Mutational analysis of a nanobody designed against a Legionella coiled-coil protein

Target, a coiled-coil protein from Legionella: MPEGLFKCAYDDNPESYIQEIRSDLLVLNENTNANSVQFLASRIARKINVLVCLCQLHEKKIPQSYTASLTIQTLATRQQWLQQLEHKIHSLEEQKQSLARRLTECLKRSPRDDQAILILQKDLGELEKQITLAKETEKKMTS

Starting nanobody, numbered sequentially along the chain: DVQLVESGGGLVQPGGSLRLSCAASESINDDTTMAWYRQGPGEQRELVAVILGGDETSYADSVKGRFTISRDNAKNMVYLLMSNLRPEDTAVYYCNRIAQDPWGQGTQVTVSS

All structures and effects described here were predicted computationally, and binding was never measured.

1. The D31Q mutation in CDR1 sharply decreased predicted affinity. In the starting design, the nanobody's Asp31 formed a salt bridge with target Lys135 and a backbone hydrogen bond to Lys96, although it lay near the like-charged Glu93. The variant could not be placed with confidence. Glutamine is longer and uncharged, so the salt bridge probably mattered more than any repulsion from Glu93.

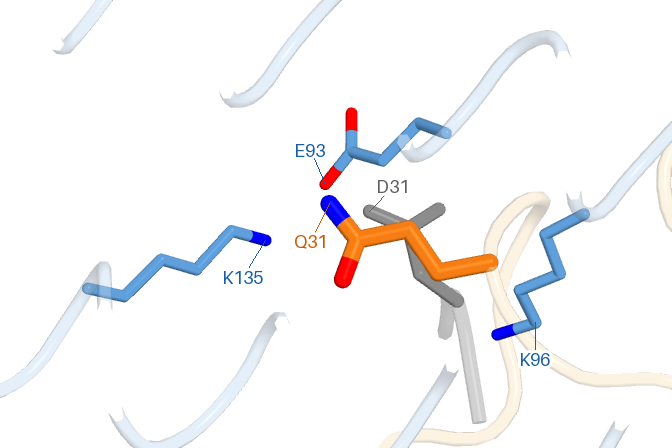
The D31Q site with Glu93, Lys96 and Lys135, showing the old side chain in gray, the new one in orange and target residues in blue. Here and below, any dashes link polar atoms that lie close in one sampled model; the discussion ignores those that don't recur across predictions.

2. With A99G in CDR3, the modelled interface improved. Ala99 had packed against target Gln121, whereas glycine only grazed Gln121, Lys122 and Gly125. New packing appeared elsewhere: the nanobody's Leu47 met target Ile117, Val50 met Leu107, and Ile98 met Leu103. Removing the methyl group may have let the nanobody settle closer to these hydrophobic residues. This variant became the parent.

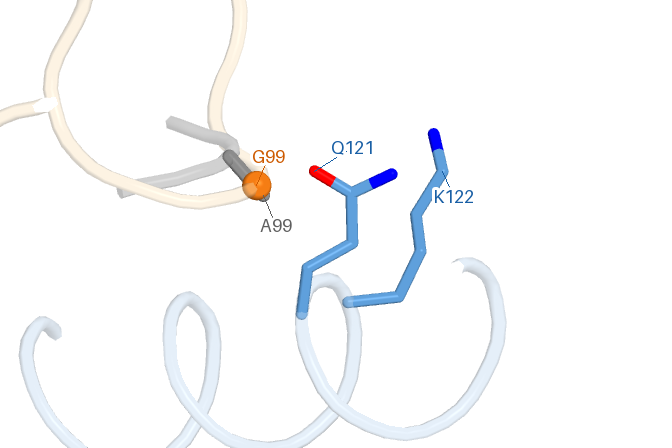
The A99G site beside target Gln121 and Lys122.

3. T33S in CDR1 left predicted affinity essentially unchanged. Serine retained the hydroxyl group of threonine and hydrogen-bonded to target Glu128 through both backbone and side chain, as before. The nanobody's Val50 and Ile98 lost their packing against Leu107 and Leu103 at no evident cost. The threonine methyl group thus appeared dispensable, but the mutation was not retained.

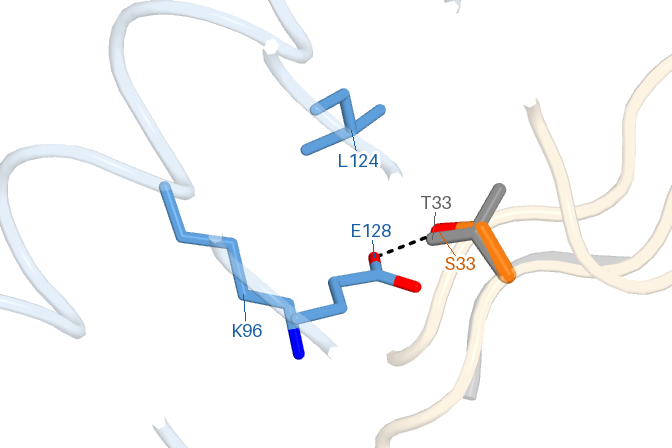
T33S with target Lys96, Leu124 and Glu128.

4. A variant combining L52M in CDR2 with G99S in CDR3 ranked far lower than the parent. Leu52 had packed against target Ala100, and Gly99 had lain close to Gln121, Lys122 and Gly125. No reliable binding pose emerged. Serine may have crowded the space beside the target helix, or the flexible methionine may have fitted poorly, but their effects could not be separated.

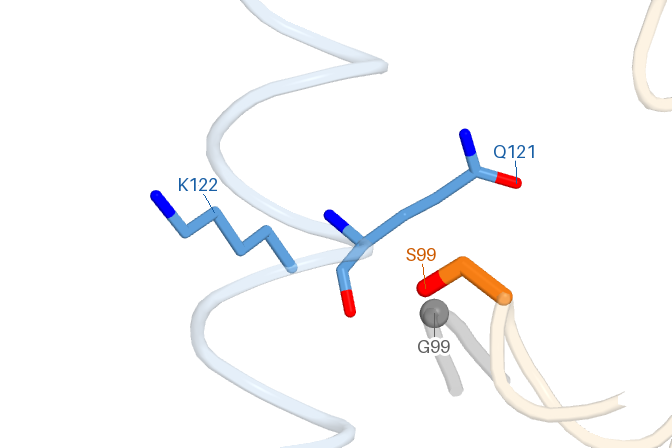
The G99S site next to target Gln121 and Lys122.

5. Together, N29I in CDR1 and V50A in CDR2 were expected to reduce affinity. Position 29 made no consistent contact with the target as either residue. Val50 had packed against target Leu107, which alanine did not reach, and a new hydrogen bond from the nanobody's Ser58 to Thr104 did not compensate. Because the Leu107 contact had also disappeared harmlessly with T33S, its loss alone did not explain the decline.

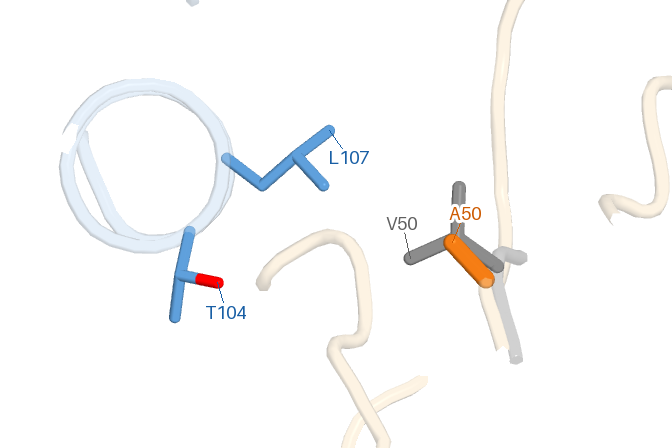
V50A with target Thr104 and Leu107.

6. Predicted affinity increased when T32I and T33S in CDR1 were combined with L52F in CDR2. Leu52 had packed only against target Ala100, whereas phenylalanine also reached Leu103 and Leu124, spanning a hydrophobic patch suited to an aromatic ring. Ile32 added a marginal contact with Thr132 to that with Glu128, and Ser33 preserved the hydrogen bonding to Glu128. The nanobody's Ser58 gained a hydrogen bond to Thr104, while Val50 and Ile98 lost their packing on Leu107 and Leu103, and Gln100 lost its bond to the Gly125 backbone. Phe52 was a plausible source of the gain, though it was not tested alone. All three mutations were carried forward.

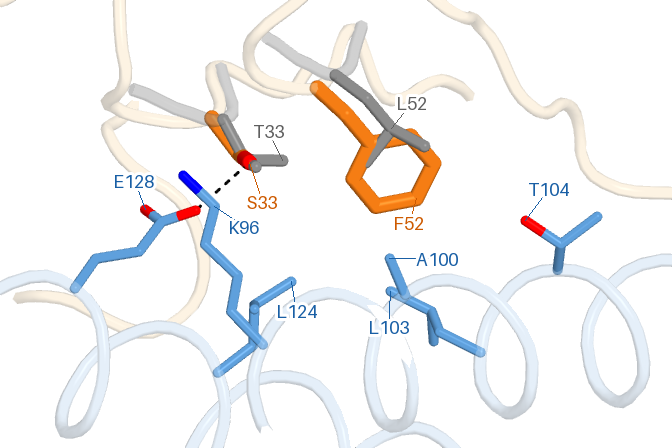
L52F and T33S with target Lys96, Ala100, Leu103, Thr104, Leu124 and Glu128.

7. The CDR2 pair E56Q and Y59H ranked higher and became the new parent. Glu56 had made no stable contact, and glutamine only brushed target Gln97 and Ala100. His59, like the tyrosine before it, made glancing contact with Leu107. The clearer changes were in CDR1, where Asp30 gained a backbone hydrogen bond to target Lys96 and Asp31 packed against Ile131 and Lys135. The benefit may therefore have come indirectly, through a small adjustment in how the nanobody sat.

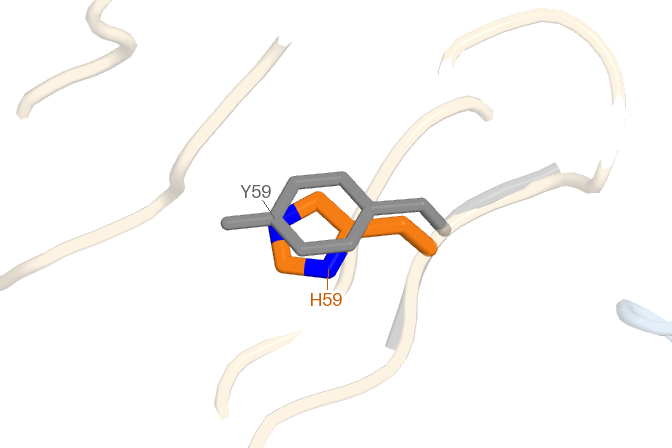
The Y59H site, with no target residue near enough to be drawn.

8. The modelled interface deteriorated severely with G99L in CDR3. Gly99 had made only faint contact with target Gln121 and Lys122, and the leucine variant had no dependable pose. Given the earlier preference for glycine over alanine, this position probably lay too close to the helix to accommodate a bulky, branched side chain.

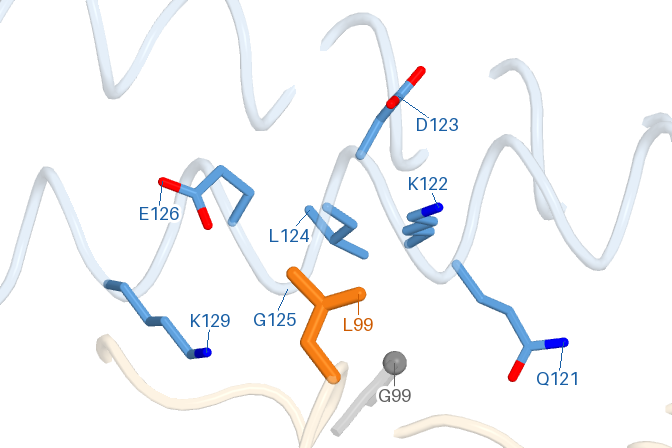
G99L laid onto the parent's pose, with target residues Gln121 to Glu126 and Lys129.

9. Introducing S33R in CDR1 and S58R in CDR2 caused a large decrease in predicted affinity. Ser33 had hydrogen-bonded to target Glu128, while Ser58 had both packed against and hydrogen-bonded to Thr104. The double mutant could not be positioned confidently. Although arginine might in principle pair with Glu128, one or both sites probably lacked room for so long a side chain.

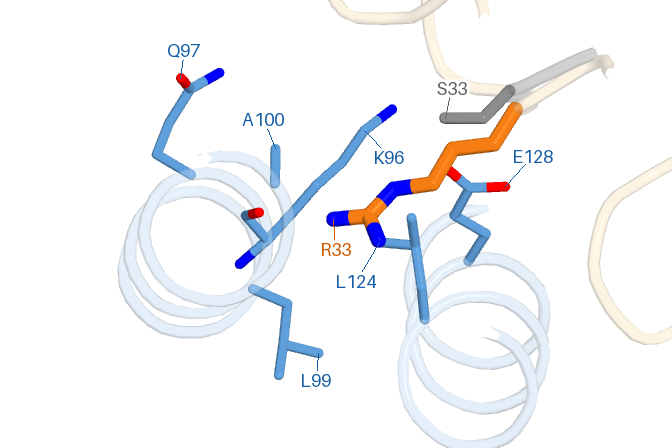
S33R laid onto the parent's pose, with target Lys96, Gln97, Leu99, Ala100, Leu124 and Glu128.

10. The I98V variant, altered in CDR3, ranked about level with the parent. Valine packed against target Gln121 and Leu124 just as isoleucine had, suggesting that either branched hydrophobic residue could cover this surface. Ile98 was kept.

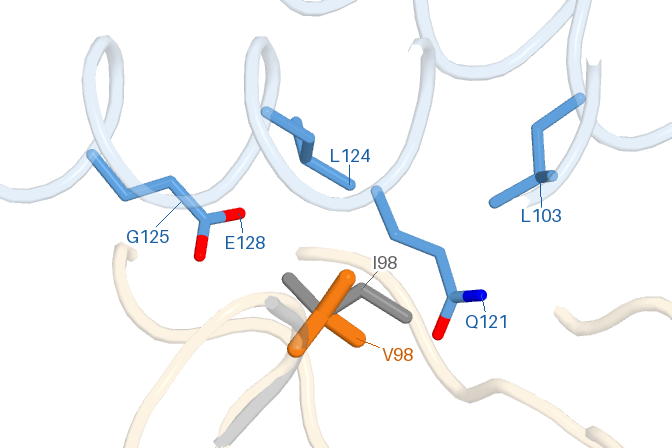
I98V with target Leu103, Gln121, Leu124, Gly125 and Glu128.

11. D31I in CDR1, together with Q100S in CDR3, was expected to reduce affinity greatly. The nanobody adopted a different pose. Asp31 had engaged target Lys96, Ile131 and Lys135, whereas Ile31 packed against Lys129 and made a backbone hydrogen bond to Gln121. Gln100 had packed against Lys129, but Ser100 merely grazed Arg112. Loss of the Lys135 salt bridge may have released CDR1, although Q100S could also have contributed.

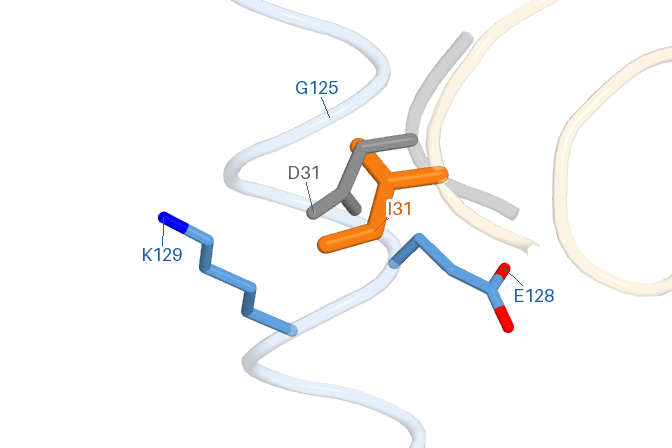
D31I with target Gly125, Glu128 and Lys129, the parent being laid onto the variant's pose.

12. Combining D31M in CDR1 with G99S in CDR3 gave a variant that ranked much lower. The pose shifted here too. Met31 packed against target Glu128 and made none of the aspartate's contacts, while Ser99 formed a backbone hydrogen bond to Arg112, away from the glycine's place beside Gln121 and Lys122. Either the missing charge or the added side chain could have displaced the nanobody.

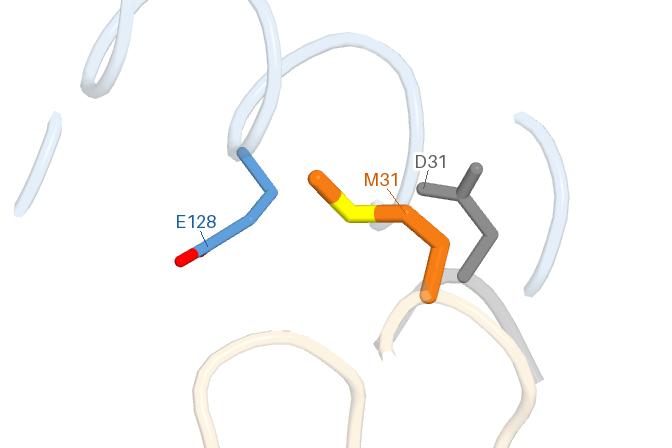
D31M with target Glu128, the parent being laid onto the variant's pose.

13. Predicted affinity fell steeply with D31E in CDR1 and S58R in CDR2. Glu31 kept the salt bridge to target Lys135 and the backbone bond to Lys96, and remained near Glu93, but lost the packing against Ile131 and Lys135. Arg58 preserved the serine's contacts with Thr104. Elsewhere, the nanobody's Asp30 and Phe52 lost their backbone hydrogen bonds to Lys96. One or both longer side chains may have loosened the fit, and retaining the charge at position 31 was not enough in this combination.

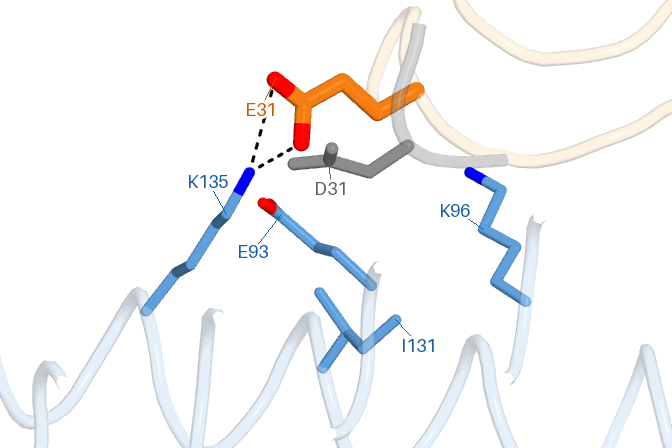
D31E with target Glu93, Lys96, Ile131 and Lys135.

14. A variant carrying D31F in CDR1 and both Q56R and S58N in CDR2 ranked far below the parent. No credible pose was obtained. Phenylalanine could not reproduce the salt bridge from Asp31 to target Lys135, arginine added charge where Gln56 had skimmed Gln97 and Ala100, and asparagine enlarged the residue facing Thor104's side chain. The first change alone might have sufficed, judging from D31Q, but none was isolated.

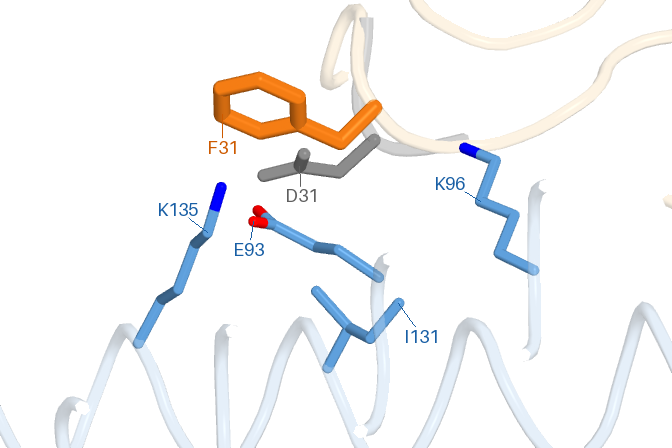
D31F laid onto the parent's pose, with target Glu93, Lys96, Ile131 and Lys135.

15. With the CDR1 mutations D31S and S33T, the modelled interface deteriorated. In an altered pose, Ser31 left target Lys96 and Lys135 to pack against Gly125 and form a backbone hydrogen bond to Gln121. Thr33 bonded to Gln121 instead of Glu128. Since threonine and serine had been interchangeable at position 33 in an earlier parent, removal of the aspartate was the likelier cause.

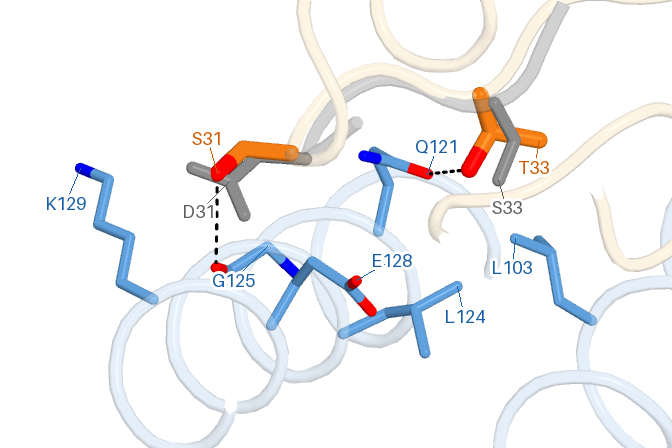
D31S and S33T with target Leu103, Gln121, Leu124, Gly125, Glu128 and Lys129, the parent being laid onto the variant's pose.

16. F52Y in CDR2 had no appreciable effect on predicted affinity. Tyrosine retained the ring's packing against target Ala100, Leu103 and Leu124. It added hydrogen bonds to Thr104 and the Ala100 backbone, while the backbone bond to Lys96 was lost. That exchange, or the cost of removing water from the hydroxyl group, may have cancelled any gain. Phe52 was kept.

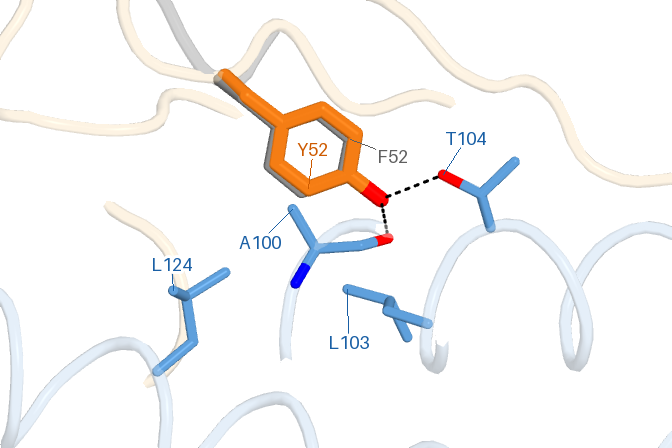
F52Y with target Ala100, Leu103, Thr104 and Leu124.

17. The combination of D31S in CDR1, F52Y in CDR2 and G99N in CDR3 ranked lower than the parent. Ser31 kept the backbone bond to target Lys96, but replaced the Lys135 salt bridge with a hydrogen bond and lost the packing on Ile131 and Lys135. Tyr52 maintained the aromatic packing and again bonded to Ala100 and Thr104. Asn99 packed against Gln121 and Lys122, which glycine had only brushed, and the nanobody's Ser58 lost its bond to Thr104. As F52Y alone had been neutral, the decline probably arose at position 31, position 99 or both.

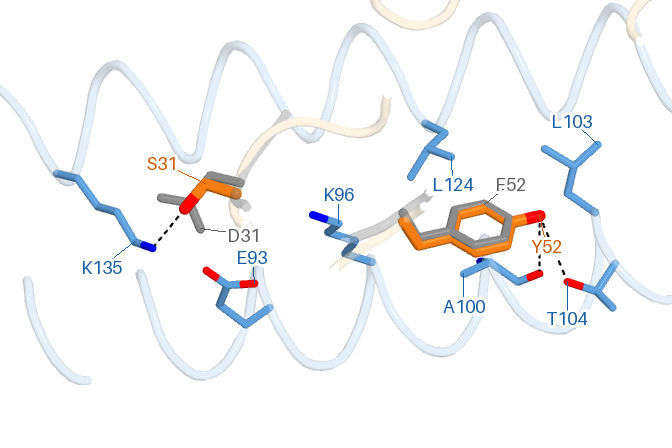
F52Y and D31S with target Glu93, Lys96, Ala100, Leu103, Thr104, Leu124 and Lys135.

The best design overall was variant 7, which carried T32I, T33S, L52F, E56Q, Y59H and A99G. It ranked far higher than the starting nanobody, and its interface was predicted with confidence.

Final sequence: DVQLVESGGGLVQPGGSLRLSCAASESINDDISMAWYRQGPGEQRELVAVIFGGDQTSHADSVKGRFTISRDNAKNMVYLLMSNLRPEDTAVYYCNRIGQDPWGQGTQVTVSS

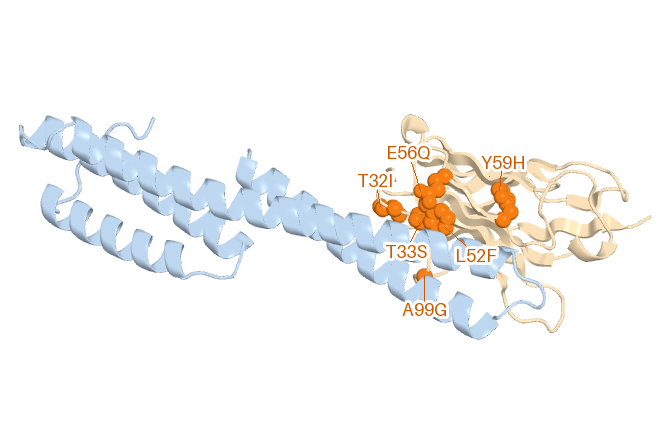
The final complex, with the target in pale blue, the nanobody in pale orange and side chains that differ from the start as orange spheres.

Overall, the predictions favored a binder that covered the hydrophobic surface of the target helices and secured its edges with polar contacts. An aromatic residue at nanobody position 52, either phenylalanine or tyrosine, suited target Ala100, Leu103 and Leu124, and isoleucine or valine at position 98 suited Gln121 and Leu124. The framework also contributed in the final model: Leu47 packed against Leu103, Leu107, Ile117 and Gln121, Tyr37 hydrogen-bonded to Gln121, Glu46 formed a salt bridge with Arg112, and the backbone of Asp61 bonded to that of Leu107. These framework positions were not varied.

Among the polar contacts, the models favored aspartate at nanobody position 31 opposite target Lys135, serine or threonine at 33 for Glu128, and serine at 58 for Thr104. Glycine was preferred at 99, where CDR3 approached the helix. The changes to avoid were replacement of Asp31, added bulk at position 99 and long side chains at 33 or 58. All such variants ranked lower, although only the effects at positions 31 and 99 were shown with single mutations.